A phenylalanine sits on a helical face of our target, with a leucine and several alanines for company and charged residues around the edges. The target is 5-formyltetrahydrofolate cyclo-ligase from Eubacteriales Family XII Incertae Sedis.

Here is its sequence: MTKKALRSDIIKKRQSIDERVRVNAPAIILDKLLSMPEFTHANVISSFVSFRDELEMNAINTFIIAKHKTLLLPYIDSNPKKMVFYKVEDLSQLVKNDFGIFEPDPSIHKRFDPQEIECVLTPGVAFDMRGFRLGYGGGFYDKFFSEIKKTTPKIGVAYEMQFVETLPVEEYDQPITHLVTETGIRVFMSS

And here is our starting minibinder, 65 residues long: MKTLEQEFGEELERLKREDPEGAEAFRKNFEVAKRLAEEGNERSRRIAERLYKAIFAVLARFRRV

Predicted starting complex, target first:
Amino acid sequence: MTKKALRSDIIKKRQSIDERVRVNAPAIILDKLLSMPEFTHANVISSFVSFRDELEMNAINTFIIAKHKTLLLPYIDSNPKKMVFYKVEDLSQLVKNDFGIFEPDPSIHKRFDPQEIECVLTPGVAFDMRGFRLGYGGGFYDKFFSEIKKTTPKIGVAYEMQFVETLPVEEYDQPITHLVTETGIRVFMSS
Amino acid sequence: MKTLEQEFGEELERLKREDPEGAEAFRKNFEVAKRLAEEGNERSRRIAERLYKAIFAVLARFRRV
């Protein structure tokens, strides 16, 4: 199955997740994150803003802010086209971009150096047994991973149904270090 | 019988006595969910209901940790 076909299949199936799973998963996943030193010891955490039927991240992002940690959220710069991270202390200040995704406002939020990030909460369409991820096709997270410290935990956060046995892998793809779903925690081999 | 909004308000007031800045983060996020519910379409209402429940569950965990 091609990457494009696999994305479409998983996104479609994600729209049909049992409502009880969808409602309860954010809190269950937070409990699992709270058992992980990779998350709890981090003070500068990059996260994401949920798009459409992704796992709802709003409550987890609020928890990070409420614990007085630095929450970073992504902004897609258009020139050059790349993903950069900004500190957000108030989720109501996010603005909707042309794609309908809420993101920081560069005119008011502070940009952070990727080297300062201590934990990355990572989105994706799918994740496999080796820790590789299938994104939405822009390559933004693979490029971003090349800009952070190699030892920085990269924690995939998704529904269990997004976990698959094997994904197509390209030469420069970097695996994540952990996957957390409503079902459990998976730890992948470190490099 | 208490509504989810009433239960949220009670937990928020308890947190506010211990950590007013943390409580403000939860209050602001609850207001985001409230604005979604007020948009008047079924999709926004379902999303808002999910957010209310998730925010409350996370707030309850916040006080335990």

That phenylalanine is the target's F63. The binder's third helix lays V58 and F62 against it, while the second helix meets the target's T62, A66 and D90. Every structure here is computed, and every change in binding is a prediction with no measurement behind it. At each step, a script makes substitutions in the incumbent, the best design so far.

## Step 1: V58W and R61V

We begin in the third helix with V58W and R61V, and predicted binding is far weaker. In the incumbent, V58 nestles against the target's L30, A59 and F63, and R61 forms a salt bridge with the target's D31. The variant cannot be placed reliably. Tryptophan may be too bulky, and valine cannot keep the bridge, but we cannot separate these effects.

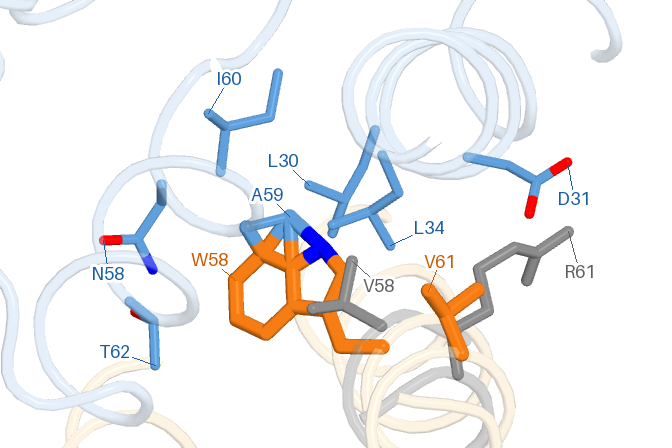
V58W and R61V near the target's L30, D31 and A59, with old side chains in gray, new ones in orange and target residues in blue. Only one of the repeated predictions is pictured each time, with dashes for its possible hydrogen bonds; the text goes by what most predictions agree on, which may be fewer bonds.

## Step 2: R61W

Now take R61W alone. It underperforms badly in silico. Besides its salt bridge, the arginine hydrogen-bonds to the backbone of the target's A27. With tryptophan, no dependable pose emerges, perhaps because a rigid ring suits this partly polar spot poorly.

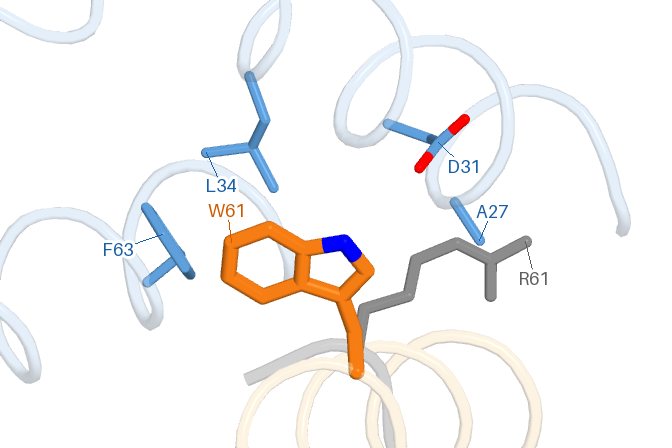
R61W with the target's A27, D31, L34 and F63.

## Step 3: R50E

With R50E, further back along that helix, the modelled interface deteriorates sharply. The binder's R50 pairs with the target's E19 but also lies against the target's positively charged R22. Reversing the charge could simply trade one repulsion for another, though the variant's position is too uncertain to confirm this.

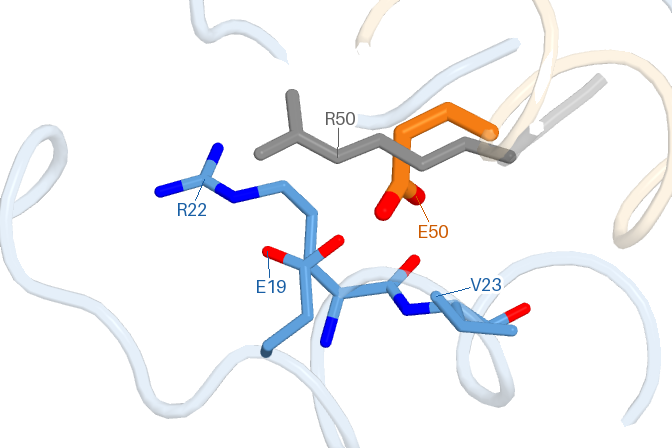
R50E laid onto the earlier pose, beside the target's E19, R22 and V23.

## Step 4: R50Q and R61Q

Next come R50Q and R61Q, and predicted binding is stronger. The binder shifts, giving up both arginines' salt bridges. Q50 hydrogen-bonds to the backbone of the target's R22 and rests on its V23, P26 and E56. Q61 meets the target's F63 and hydrogen-bonds to its K67. Removing the repulsion at position 50 may help, but credit belongs to the pair, which gives us a new incumbent.

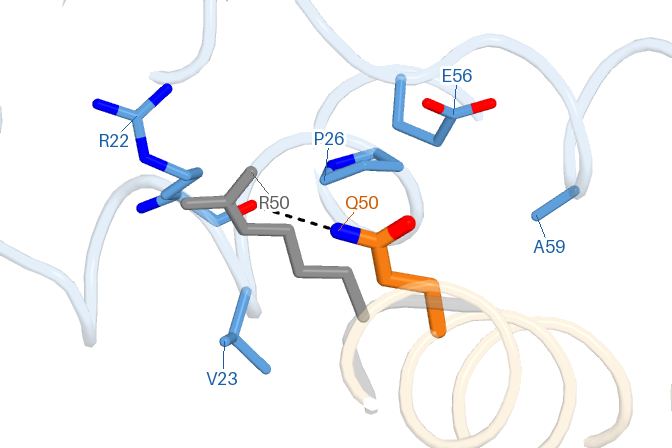
R50Q near the target's R22, V23, P26 and E56, with the old binder laid onto the new pose.

## Step 5: A25M and R46K

A25M with R46K leaves the design far behind the incumbent in silico. The binder's A25, in the second helix, touches the target's A66, while R46, in the third, bridges to the target's E19. Lysine keeps the charge, so crowding by methionine is a reasonable suspicion, but we have no trustworthy pose to check.

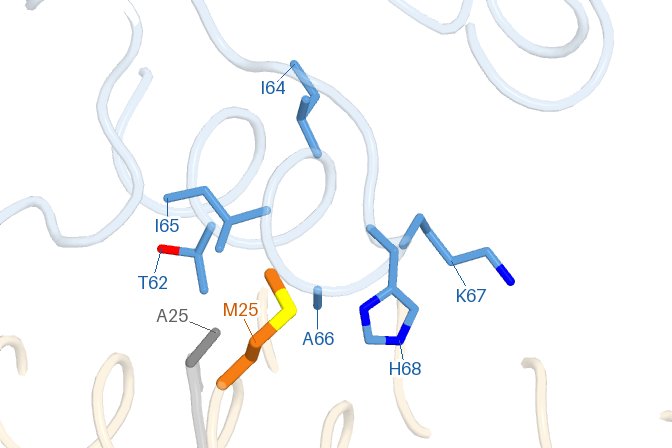
A25M laid onto the earlier pose, near the target's I65, A66 and H68.

## Step 6: N29L, R46A and I47V

Here we combine N29L, R46A and I47V. Predicted binding is much weaker. Leucine cannot make N29's hydrogen bond to the target's T62, alanine cannot bridge to the target's E19, and valine shortens a side chain resting on the target's E56 and N58. Any of these could explain why the model finds no convincing placement.

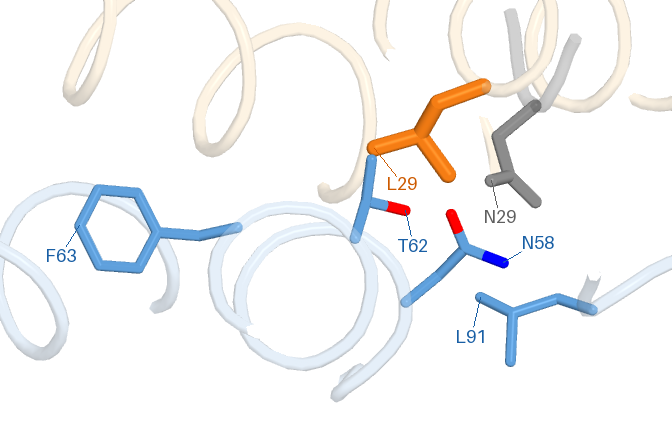
N29L laid onto the earlier pose, with the target's N58, T62 and L91.

## Step 7: E21D, A25L and Q61R

Under E21D, A25L and Q61R, the modelled interface deteriorates severely, and the pose becomes uncertain. The incumbent's E21 lies on the target's H68, and its Q61 bonds to the target's K67, which might repel a returning arginine. Notice also that we are again enlarging the binder's A25, opposite the target's A66.

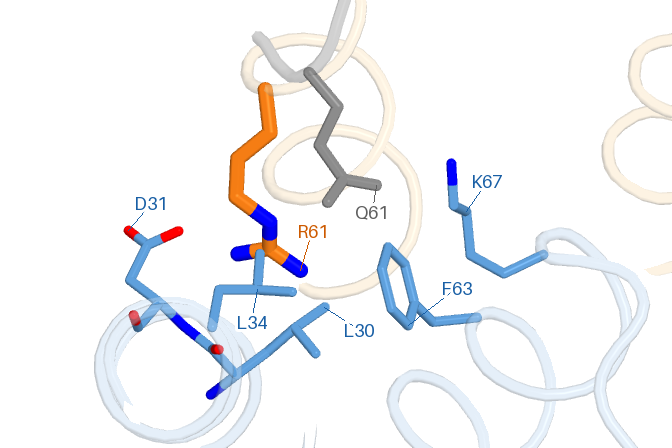
Q61R laid onto the earlier pose, near the target's D31, F63 and K67.

## Step 8: F26L and V32A

F26L and V32A, both in the second helix, underperform by a wide margin in silico. The binder's F26 covers the target's T62, F63 and A66, whereas V32 has no lasting target contact. Losing the ring could cost packing, and trimming the valine could affect the binder's own fold. The model offers no clear pose to decide between them.

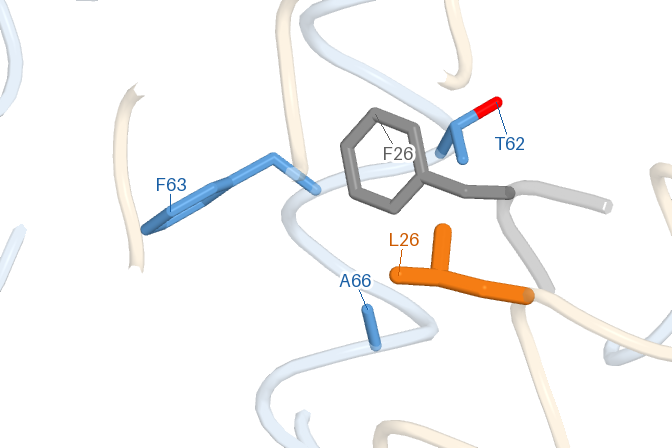
F26L with the target's T62, F63 and A66.

## Step 9: I47R and Q50A

With I47R and Q50A, predicted binding is weaker. The binder shifts, and R47 trades isoleucine's packing for a salt bridge to the target's E56, while the binder's R43 loses its own bridge there. A50 touches only the target's V23, without glutamine's hydrogen bond or wider reach. Alanine may leave this spot underfilled.

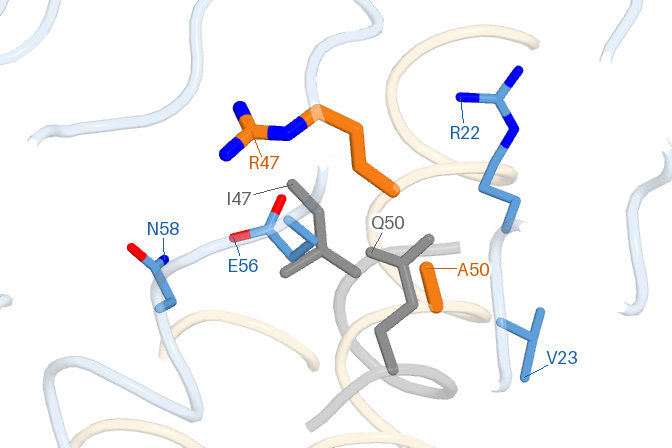
Q50A and I47R near the target's R22, V23 and E56, with the old binder laid onto the new pose.

## Step 10: G22A, I47R and Q50V

Now consider G22A, I47R and Q50V. The modelled interface improves. In a shifted pose, R47 again bridges to the target's E56, and V50 fits against the target's R22, V23 and E56. In the second helix, A22 settles on the target's A66, which glycine only grazed. Since step 9 also has I47R, the difference between these variants lies with V50, A22 or both. All three substitutions enter the incumbent.

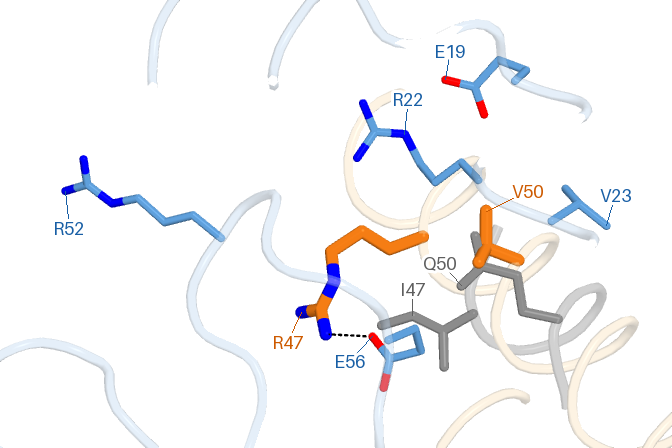
Q50V and I47R near the target's R22, V23 and E56, with the old binder laid onto the new pose.

## Step 11: F26L, K28A and L51Q

After F26L, K28A and L51Q, predicted binding is essentially unchanged. L26 scarcely reaches the target's T62, and A28 gives up a salt bridge to the target's D90. Meanwhile Q51 adds hydrogen bonds to the target's E56 and N58 while keeping leucine's packing, so gains may offset losses. F26L, part of a large setback in step 8, is tolerated in this company. The incumbent stays.

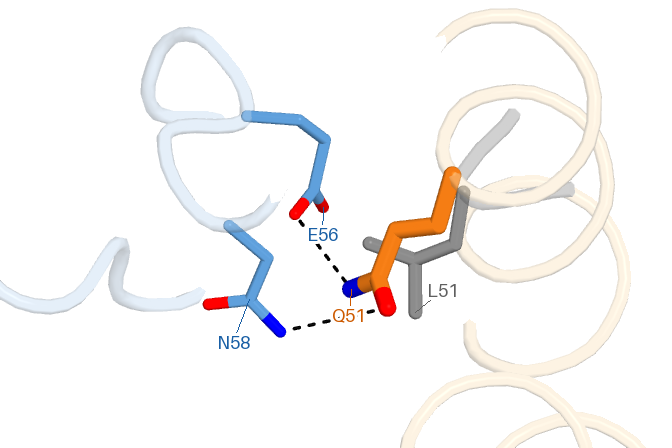
L51Q with the target's E56 and N58.

## Step 12: A22G and F26R

The pair A22G and F26R underperforms heavily in silico, and the binder finds no definite position. Both original residues lean on the target's A66, and F26 also on its T62. Earlier incumbents manage with glycine, so the charge brought onto this uncharged patch seems the likelier problem, though it is not tested alone.

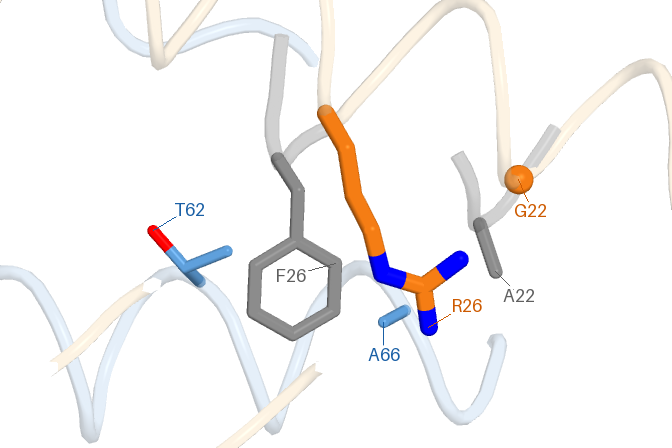
F26R and A22G with the target's T62 and A66.

## Step 13: K53L and Q61P

Back in the third helix, K53L and Q61P make predicted binding far weaker. The incumbent's K53 touches the target's V23, and Q61 now lies on the target's L30 and D31. Proline lacks the backbone hydrogen a helix needs and may distort this end of it. Without a credible pose, that remains an inference.

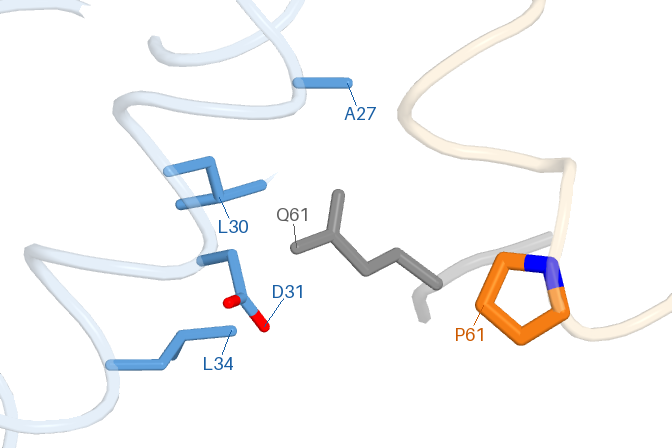
Q61P laid onto the earlier pose, near the target's A27, L30 and D31.

## Step 14: N29Q

N29Q, on its own, outperforms the incumbent in silico. Asparagine hydrogen-bonds to the target's T62 and to the backbone of its N58. Glutamine touches both residues but bonds only to N58, and the binder's A25 and V32 lose their packing on the target. The longer amide may sit more comfortably, although the contacts do not explain the gain. We carry Q29 forward.

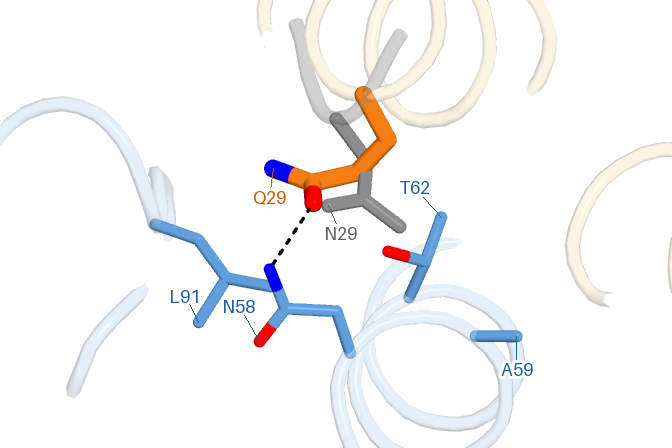
N29Q with the target's N58, A59, T62 and L91.

## Step 15: K53R, A57M and V58F

With K53R, A57M and V58F, the modelled interface deteriorates greatly. R53 adds a hydrogen bond to the target's N24, and M57, like alanine, only brushes the target's A27. F58 keeps valine's partners and also reaches the target's P26 and I60. Yet the binder's Q29 leaves the target's N58, and A54 leaves the target's P26. Perhaps the ring props the binder away.

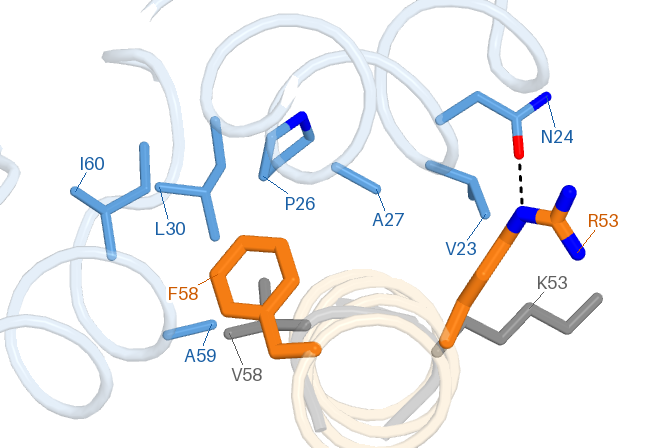
V58F and K53R near the target's V23, N24, P26, L30 and I60.

## Step 16: A57M and V58F

What about just A57M and V58F? Predicted binding is far weaker. M57 now rests on the target's A27, and F58 on its L30, A59 and F63. Again the binder's Q29 and A54 lose packing, and V50 slips off the target's R22. So the setback does not require K53R.

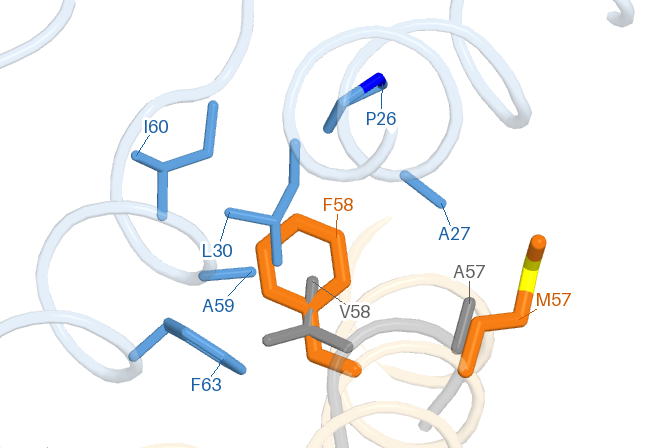
V58F and A57M near the target's A27, L30, A59 and F63.

## Step 17: V50A, A57M and V58F

The trio V50A, A57M and V58F falls far short of the incumbent in silico. A50 retains only the target's V23, M57 finds no stable partner, and F58 touches the same residues as valine. The binder's R43 and R47 gain salt bridges, but these apparently cannot compensate, and Q29 and A54 lose packing once more.

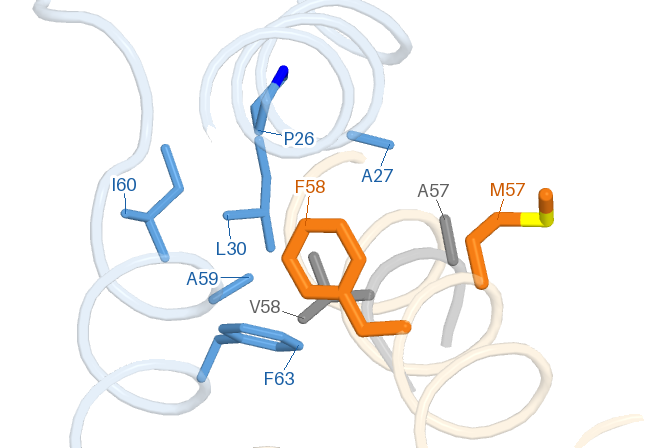
V58F and A57M with the target's P26, A27, L30 and F63.

## Step 18: E18Y, K53R and V58F

With E18Y, K53R and V58F, the modelled interface deteriorates substantially. Position 18, in the first helix, has no consistent target contact either way, and R53 keeps lysine's contact with the target's V23. F58 spreads onto the target's P26 and I60, and the same packing by Q29 and A54 disappears. V58F is never tested alone, but it is the common thread in steps 15 to 18, suggesting that the ring is too large.

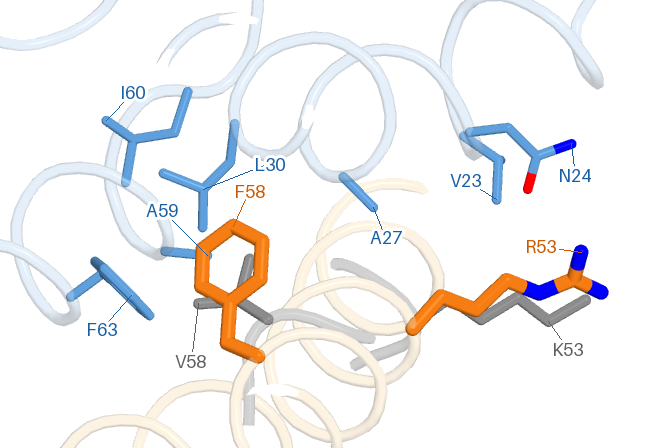
V58F and K53R near the target's V23, A27, L30, I60 and F63.

## What this target wants

The best design is the one from step 14, carrying G22A, N29Q, I47R, R50V and R61Q. It far outperforms the start in silico, and its interface is modelled with confidence.

Here is its sequence: MKTLEQEFGEELERLKREDPEAAEAFRKQFEVAKRLAEEGNERSRRRAEVLYKAIFAVLAQFRRV

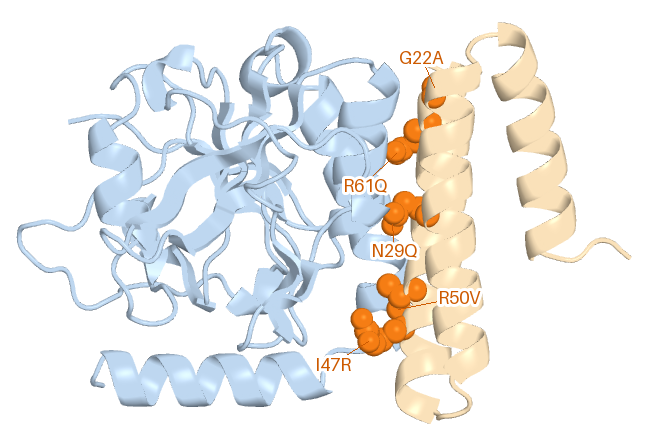
The whole final complex, with the target in pale blue, the binder in pale orange and side chains that differ from the start as orange spheres.

Along the binder's third helix, the predictions favor compact, nonpolar side chains: V58 against the target's A27, L30, A59 and F63, A54 on its P26, and V50 beside its R22 and V23. Neutral, polar Q61 suits the edge by the target's A27 and D31. The binder's F62 and V65 also cover the target's F63, though neither is varied here. R47 comes along in a winning combination, but its salt bridge does not persist in the final model.

Along the second helix, the predictions favor Q29 at the target's N58 and T62, the only gain traced to a single substitution. They also lean toward alanine at 22, a small residue at 25 and a hydrophobic one at 26, all near the target's A66.

The predictions argue against tryptophan at binder position 61 and glutamate at 50. From combined substitutions, they also caution against aromatic bulk at 58, arginine at 26 and proline at 61. On this surface, they favor a close fit over bigger side chains or extra salt bridges.